Side-chain swaps in a minibinder against YciN

The target is protein YciN from Gammaproteobacteria.

Target sequence: MFMGQEDTRKEATAEEILTLANKMIKNDYEYMDGMKAESVTQNGEVLVFKGEFFLDDDGLPTPKTNAVFNMFKKVTTVLSKHYKLKE

Starting binder sequence: SGRRRRHLLEQMVALLEPDSEDEREAYVAPGDNLLEIVLAGLRRRPGGVSRAQAREAIDRYAEVYAIAIGKKVPSAEERDELADLLLEAIEEN

Predicted complex (target, then binder):
Amino acid sequence: MFMGQEDTRKEATAEEILTLANKMIKNDYEYMDGMKAESVTQNGEVLVFKGEFFLDDDGLPTPKTNAVFNMFKKVTTVLSKHYKLKE
Amino acid sequence: SGRRRRHLLEQMVALLEPDSEDEREAYVAPGDNLLEIVLAGLRRRPGGVSRAQAREAIDRYAEVYAIAIGKKVPSAEERDELADLLLEAIEEN
Repeated sequence: MFMGQEDTRKEATAEEILTLANKMIKNDYEYMDGMKAESVTQNGEVLVFKGEFFLDDDGLPTPKTNAVFNMFKKVTTVLSKHYKLKE
Repeated sequence: SGRRRRHLLEQMVALLEPDSEDEREAYVAPGDNLLEIVLAGLRRRPGGVSRAQAREAIDRYAEVYAIAIGKKVPSAEERDELADLLLEAIEEN
């Protein structure tokens, strides 16, 4: 917004960002087996991660879905401040 | 277009009262992605979706958000209203 404000985020490829995201996920104390960021897109200033959400057979969220959602929120919060998708 | 899906998402987010715009932004896009997946599944159900099924989906979806932001789920009356919005979003193409 202000004239002196600059974007200090580092450009990175999707592969580089996913590597960082999955390192964060596997090292988090709330990690559950199978959690993985499989793709990433740029939505404005926010990086949006996708992966398996572990829905039940009816297609509805489960407790593991909650854990994945919370994990992706944490990764988005951290990485969006420092990185933006190249191109 | 997804206008009704977006409206539902915005109403859910408003009811959960995120503490800051940064917090809102951090879970709006992931929440929209999860909602889109849930809607796609509901649209494929043989025989359609009853209001009771829509309410169950809202209960599960609202719990994801409430847990993620450390807040209470919307009230039963609010979840009924969200279920009506979900049924409207299911009909959108």

All structures and binding outcomes described here are a computer model's predictions, not measurements.

The first mutant is p.Ala29Phe + p.Val38Gln. Both positions lie in the binder's second helix, where Ala29 rests against target Val48 and Val38 against target Pro61. The pair ranks worse than the starting design, which remains the baseline. The model cannot place this mutant reliably, so its contacts are unknown. Crowding at 29 or polarity at 38 could be responsible.

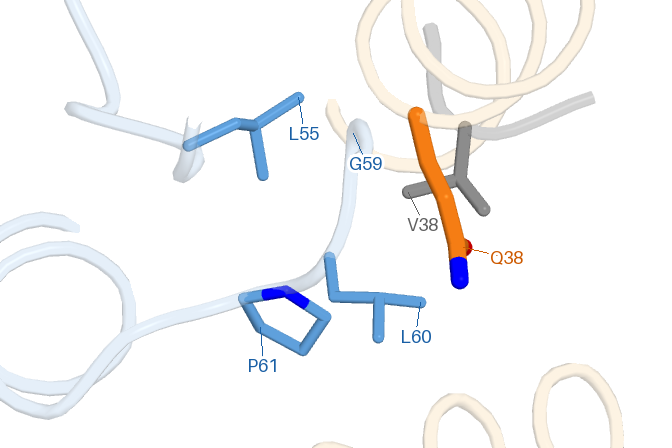
The p.Val38Gln swap, with the old side chain in gray, the new one in orange, and target Leu55, Gly59, Leu60 and Pro61 in blue. Here and below, any dashes link polar atoms that lie close in one sampled model; some don't hold up in repeat predictions, and the text doesn't count them.

In p.Ile37Gln, the swap replaces a second-helix isoleucine that lies against target Phe53. The result is a large predicted gain, and this mutant becomes the baseline. Gln37 keeps the contact with the ring and adds a hydrogen bond to the backbone of target Gly51. Glutamine probably suits the site because its methylene groups can cover a nonpolar surface while its amide reaches a polar partner.

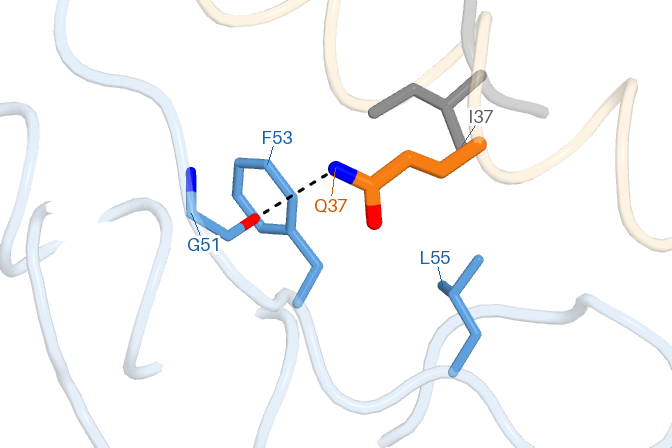
The p.Ile37Gln swap beside target Gly51, Phe53 and Leu55.

Next comes p.Ala29Ser + p.Asn33Ser, on the same helix. Ala29 now touches target Asn43 and Val48, while Asn33 meets target Lys50 and Phe53. This mutant ranks far worse and is dropped. The serines retain all those partners except Asn43, so the contacts explain little of the loss. A hydroxyl beside a valine, or a shorter reach at 33, may be costly.

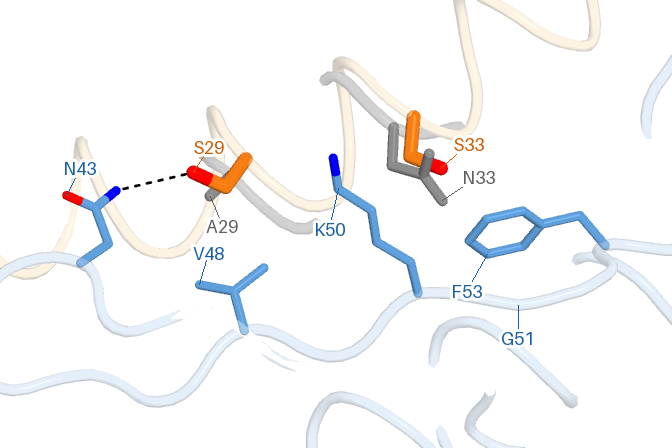
The p.Ala29Ser + p.Asn33Ser swaps near target Asn43, Val48, Lys50 and Phe53.

The swap p.Leu34Ile alters a second-helix leucine nestled among target Phe53, Thr65 and Phe69. Binding is predicted to be far weaker, and leucine stays. No dependable bound structure emerges. Isoleucine is the same size but branches closer to the backbone, which suggests that shape matters here as well as hydrophobicity.

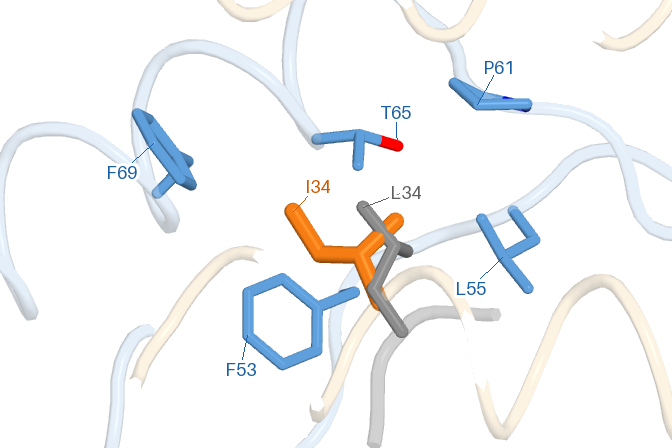
The p.Leu34Ile swap among target Phe53, Thr65 and Phe69.

The mutant p.Asn33Glu + p.Arg60Met spans two helices. Asn33 adjoins target Lys50 and Phe53. Arg60, in the binder's third helix, forms a salt bridge with target Asp56, lies over Leu60 and Pro61, and hydrogen-bonds to that proline's backbone. The outcome is a predicted loss, leaving the baseline as it is.

Both new residues keep the packing contacts, but the arginine's polar bonds disappear. Elsewhere, binder Pro30 and Tyr61 gain contacts, while Val38, Glu56 and Val64 lose some. Either swap could account for the loss.

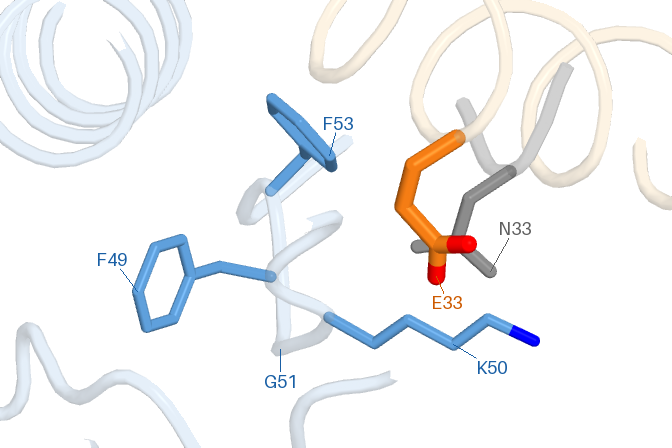
The p.Asn33Glu swap beside target Phe49, Lys50, Gly51 and Phe53.

With p.Leu34Phe + p.Arg60Lys, the same arginine changes along with the leucine that touches target Phe53, Thr65 and Phe69. The predicted loss is large, and neither swap is kept. Phe34 has the same neighbours, but Lys60 lacks the arginine's polar bonds, and binder Val38 and Glu56 let go of target Pro61 and Leu60, respectively. The larger ring may wedge the surfaces apart, though its effect cannot be separated from the lysine's.

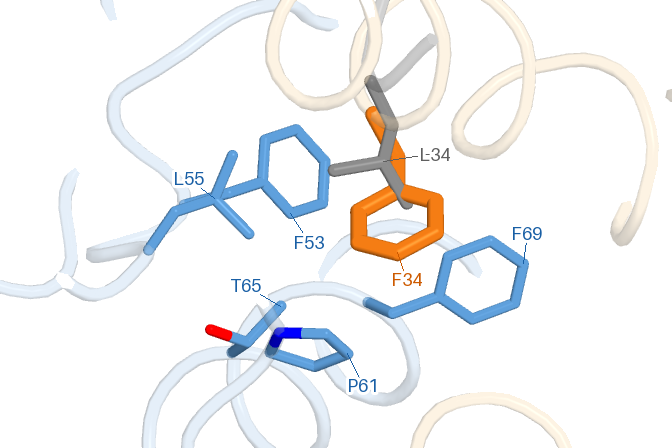
The p.Leu34Phe swap among target Phe53, Thr65 and Phe69.

In the third helix, p.Tyr61Leu replaces a tyrosine that only grazes target Pro61. The mutant is predicted to bind more tightly and becomes the baseline. Leu61 settles against the proline, binder Pro30 reaches target Lys73, and Arg45, in a binder loop, gains a salt bridge with target Asp58. The smaller side chain plausibly lets the binder sit closer to this target loop.

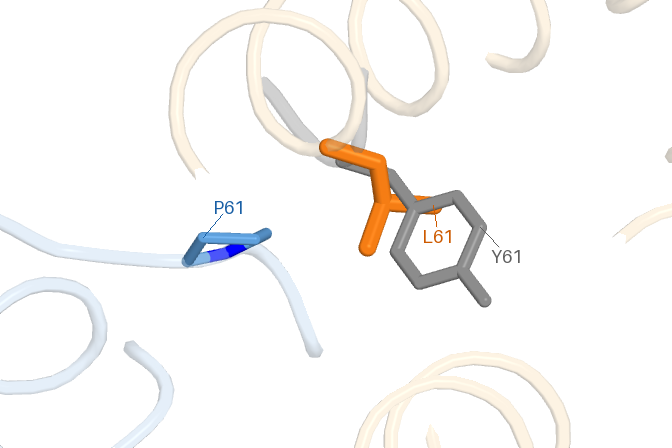
The p.Tyr61Leu swap next to target Pro61.

The swap p.Val38Tyr changes a valine that contacts Leu55 and Pro61 in that target loop. It ranks far worse, so valine is retained. Tyr38 also reaches target Gly59 and Leu60, but the binder shifts. Its Leu34 leaves target Phe69, its Glu56 leaves target Leu60, and its Arg45 salt bridge breaks. The ring seems too large, gaining local contacts at the expense of the wider fit.

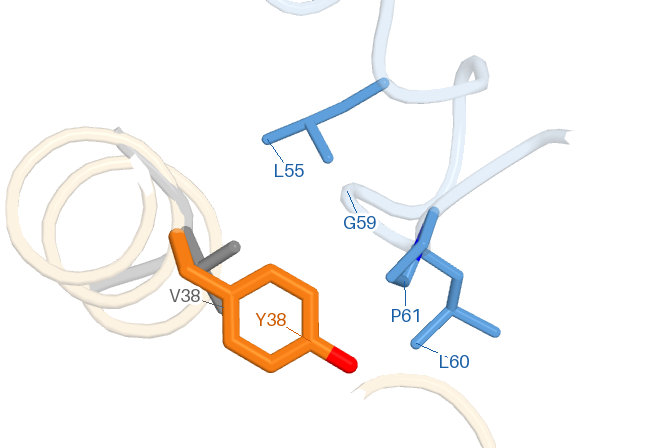
The p.Val38Tyr swap with target Leu55, Gly59, Leu60 and Pro61.

In p.Glu56Asp, a third-helix glutamate leaning on target Leu60 is shortened by one carbon. This gives a predicted loss and is set aside. Asp56 hardly reaches the leucine, and the bridge from binder Arg45 to target Asp58 is gone. Since the charge is unchanged, the cause may be a carboxylate held nearer the backbone, where it suits a helix less well.

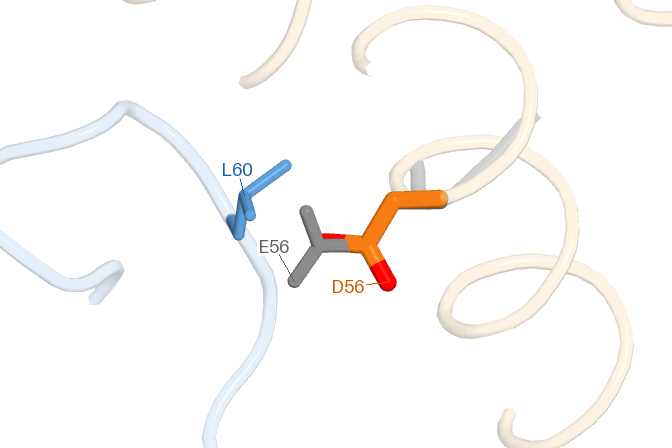
The p.Glu56Asp swap next to target Leu60.

The mutant p.Val64Ser changes a third-helix valine seated against target Asn66 and Phe69. It is predicted to bind more weakly, and the baseline holds. Ser64 hydrogen-bonds to Asn66 but gives up the ring. Binder Asn33 and Glu36 gain polar bonds, while Glu25 loses its contact and Arg45 its salt bridge. The new bonds apparently do not repay the lost nonpolar cover on target Phe69.

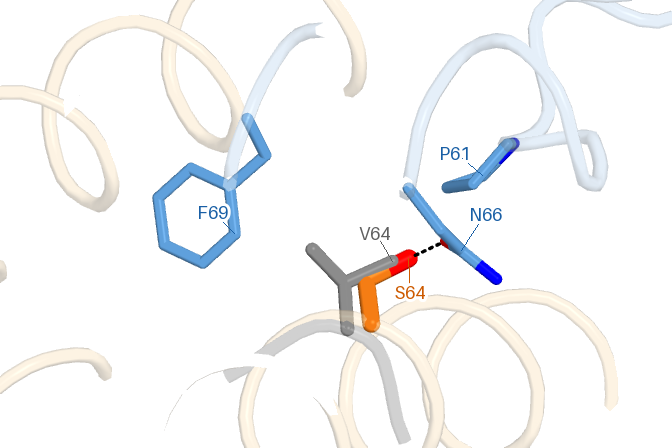
The p.Val64Ser swap with target Pro61, Asn66 and Phe69.

The pair p.Ala29Asp + p.Asn33Glu adds two acids to the second helix. Ala29 sits loosely near target Val46, Leu47, Val48 and Thr76. Binder Asn33 touches target Lys50 and Phe53 and hydrogen-bonds to the Gly51 backbone. The mutant ranks worse and is discarded.

Asp29 bonds to target Asn43 and meets Val48. Glu33 forms a salt bridge with target Lys50 but abandons Gly51 and Phe53, and binder Glu25 and Pro30 also lose contacts. Stripping water from charged groups is costly, and these pairings may not cover the expense.

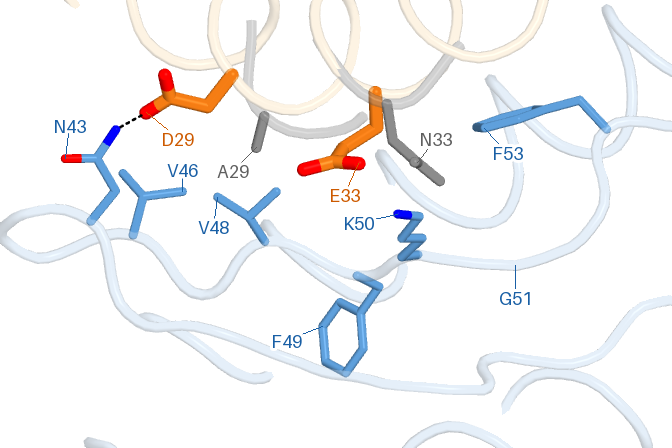
The p.Ala29Asp + p.Asn33Glu swaps near target Asn43, Val48, Lys50, Gly51 and Phe53.

Earlier in the second helix, p.Glu25Met replaces a glutamate resting on target Val46. Predicted binding is about the same, so glutamate stays. Met25 touches the same valine, although the binder's Arg45 salt bridge drops out. Either long side chain seems able to supply this contact.

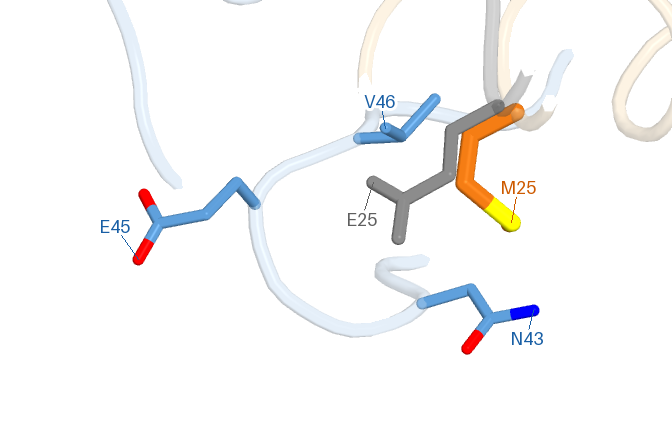
The p.Glu25Met swap near target Asn43, Glu45 and Val46.

The swap p.Glu56Val returns to the glutamate beside target Leu60. It ranks level with the baseline and is not adopted. Val56 only brushes the leucine, and binder Pro30 parts from target Lys73. Close contact with Leu60 thus appears dispensable at 56, so aspartate's loss probably involves more than short reach.

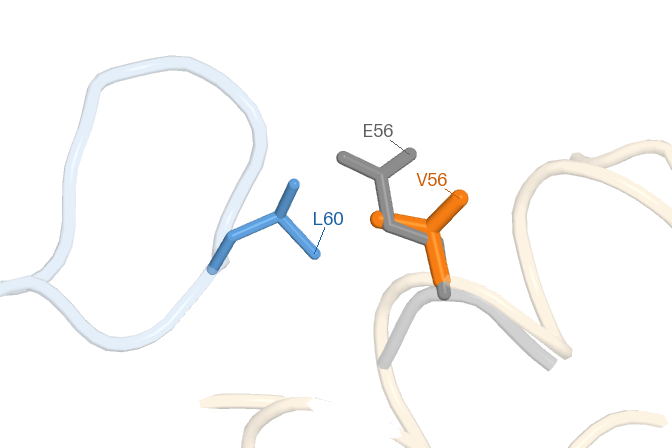
The p.Glu56Val swap next to target Leu60.

With p.Ala26Gly, a second-helix alanine that skims target Lys73 and Thr77 gives up its methyl group. The ranking is essentially unchanged, and alanine remains. Gly26 stays just within reach of Lys73, which loses a hydrogen bond to the backbone of binder Ala68 and gains a contact with binder Ile69. The methyl group likely contributes little.

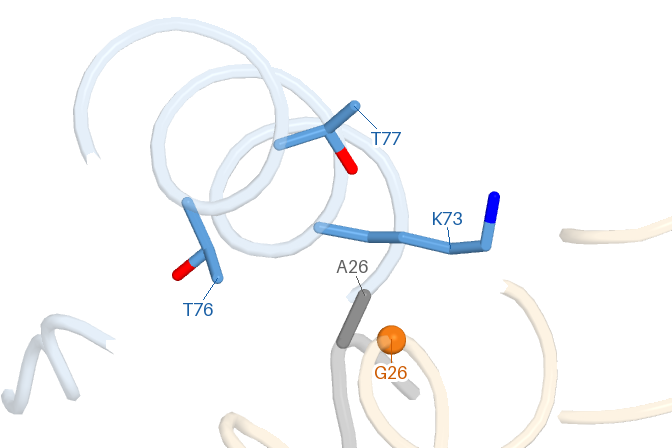
The p.Ala26Gly swap near target Lys73, Thr76 and Thr77.

One position along, p.Tyr27Leu replaces a tyrosine lying against target Lys73. A predicted gain follows, and the swap joins the baseline. Leu27 contacts target Phe69 instead. Pairing leucine with that nonpolar ring probably outweighs the loss of the binder's Arg45 salt bridge and Ala68 backbone hydrogen bond.

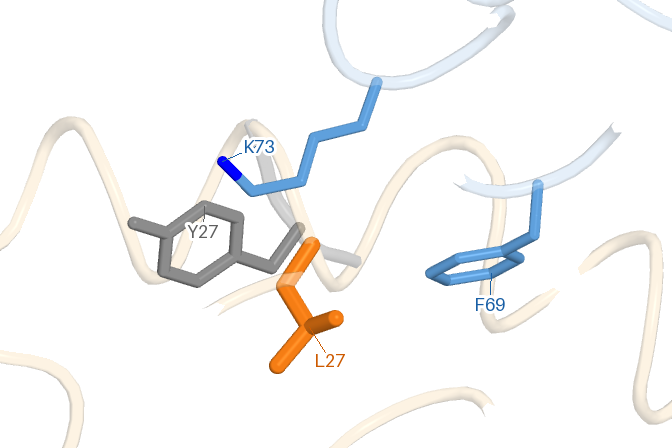
The p.Tyr27Leu swap with target Phe69 and Lys73.

In p.Ala29Ser + p.Arg60Ile, the alanine touches target Val48, and the arginine in this baseline touches only target Pro61. The mutant ranks about equally and is not carried forward. Ser29 keeps its partner, and Ile60 covers target Leu60 and Pro61. Binder Asn33 gains a bond to the backbone of target Gly51, while binder Gln37, Glu56 and Leu61 lose packing contacts. The swaps may each be neutral or may cancel.

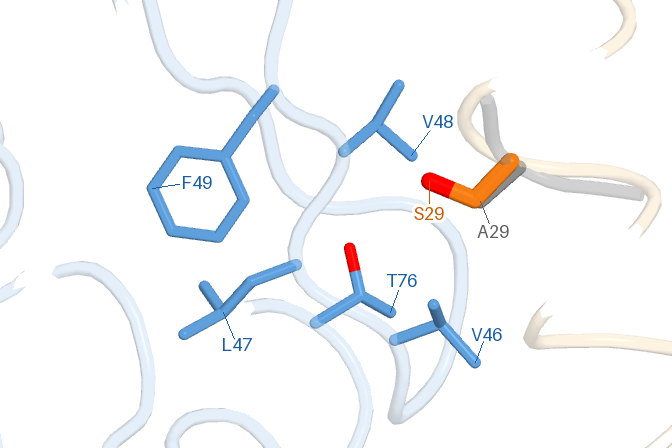
The p.Ala29Ser swap near target Val46, Leu47, Val48, Phe49 and Thr76.

The mutant p.Glu63His + p.Ile67Leu alters two third-helix residues in faint contact with target Asn66, the isoleucine also skirting target Asn70. There is no clear predicted change, and the baseline stands. His63 remains marginal, and Leu67 finds no lasting partner. Presumably little is either lost or added at this fringe.

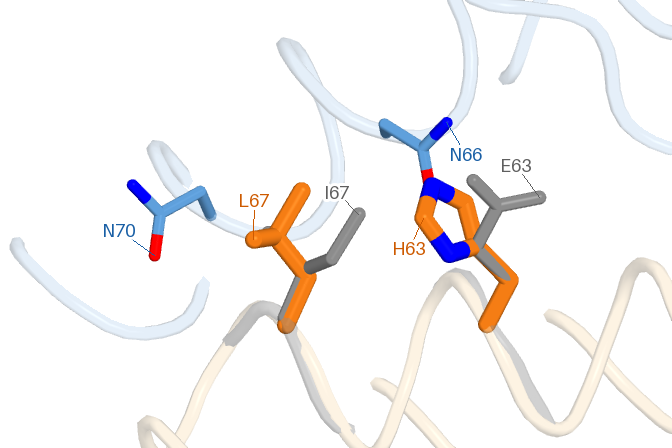
The p.Glu63His + p.Ile67Leu swaps near target Asn66 and Asn70.

The pair p.Arg60Met + p.Ile67Ser replaces the arginine over target Pro61 and the isoleucine near target Asn66 and Asn70. It ranks better, and both swaps enter the baseline. Met60 lies across target Leu60 and Pro61, and Ser67 hydrogen-bonds to target Asn66, though binder Val38 and Leu61 lose touch with the proline.

The nonpolar packing, the hydrogen bond or both may supply the gain. Since methionine is acceptable here, its earlier loss alongside Glu33 may reflect that partner or the different baseline.

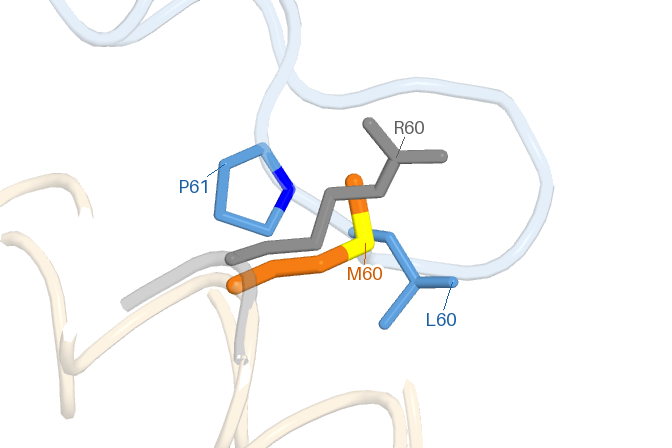
The p.Arg60Met swap beside target Leu60 and Pro61.

In p.Met60Phe + p.Val64Arg, the methionine on target Leu60 and Pro61 changes along with the valine on target Pro61, Asn66 and Phe69. The mutant is predicted to bind far more weakly and is rejected. Phe60 trades target Leu60 for Thr65, which loses its contact with binder Leu34. Arg64 leaves target Pro61 and hydrogen-bonds to Asn70. Binder Gln37 and Ala68 gain contacts, but one or both bulky replacements probably crowd the centre of the interface.

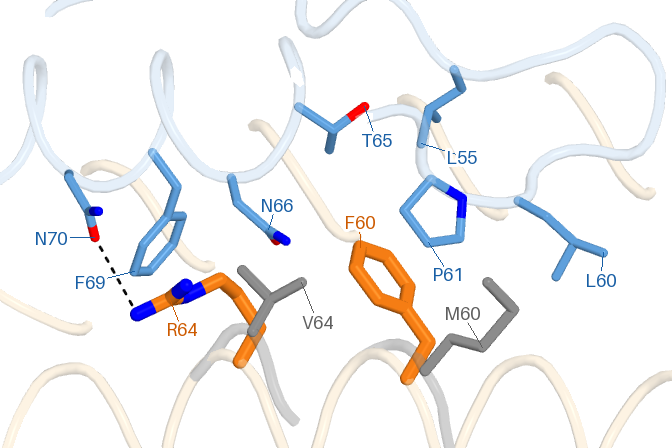
The p.Met60Phe + p.Val64Arg swaps among target Leu60, Pro61, Thr65, Asn66, Phe69 and Asn70.

The best design overall carries p.Tyr27Leu + p.Ile37Gln + p.Arg60Met + p.Tyr61Leu + p.Ile67Ser. It ranks far better than the start, and its interface is predicted with confidence.

Final binder sequence: SGRRRRHLLEQMVALLEPDSEDEREALVAPGDNLLEQVLAGLRRRPGGVSRAQAREAIDMLAEVYASAIGKKVPSAEERDELADLLLEAIEEN

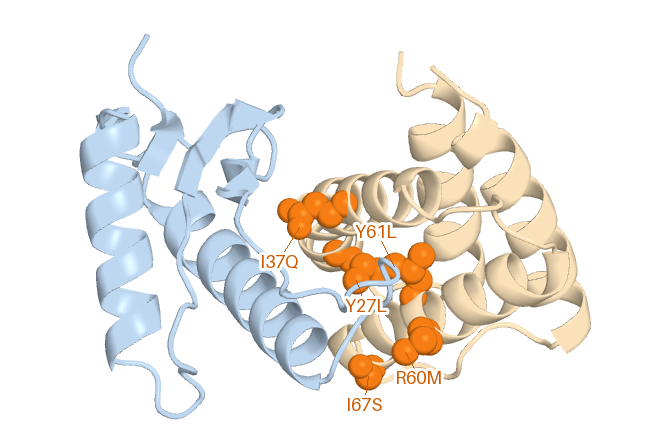
The whole final complex, with the target in pale blue, the binder in pale orange, and side chains that differ from the start as orange spheres.

Against YciN, the predictions favor two binder helices that cover target Phe53, Pro61 and Phe69 with nonpolar side chains of modest size. Binder Leu27, Pro30, Leu34, Val64 and Ala68, joined by Tyr65, surround target Phe69. Facing the target loop from Leu55 to Pro61, the preferred binder residues are valine at 38 and leucine at 61. Methionine at 60 is favored in combination with serine at 67, which bonds to target Asn66.

Beside target Phe53, the predictions favor neutral amides that touch the ring while bonding to the backbone of target Gly51. Binder Gln37 is the clearest case, and Asn33 plays a similar part. A small residue suits binder position 29, while 25, 26 and 63 appear more tolerant, and 56 accepts glutamate or valine.

The swaps to avoid, by these predictions, are isoleucine at 34, tyrosine at 38, aspartate at 56 and serine at 64. Phenylalanine at 29, 34 or 60, glutamine at 38, arginine at 64, aspartate at 29, and serine or glutamate at 33 are also suspect, though each appears only in paired swaps. An added contact seems to help only when the central packing survives it.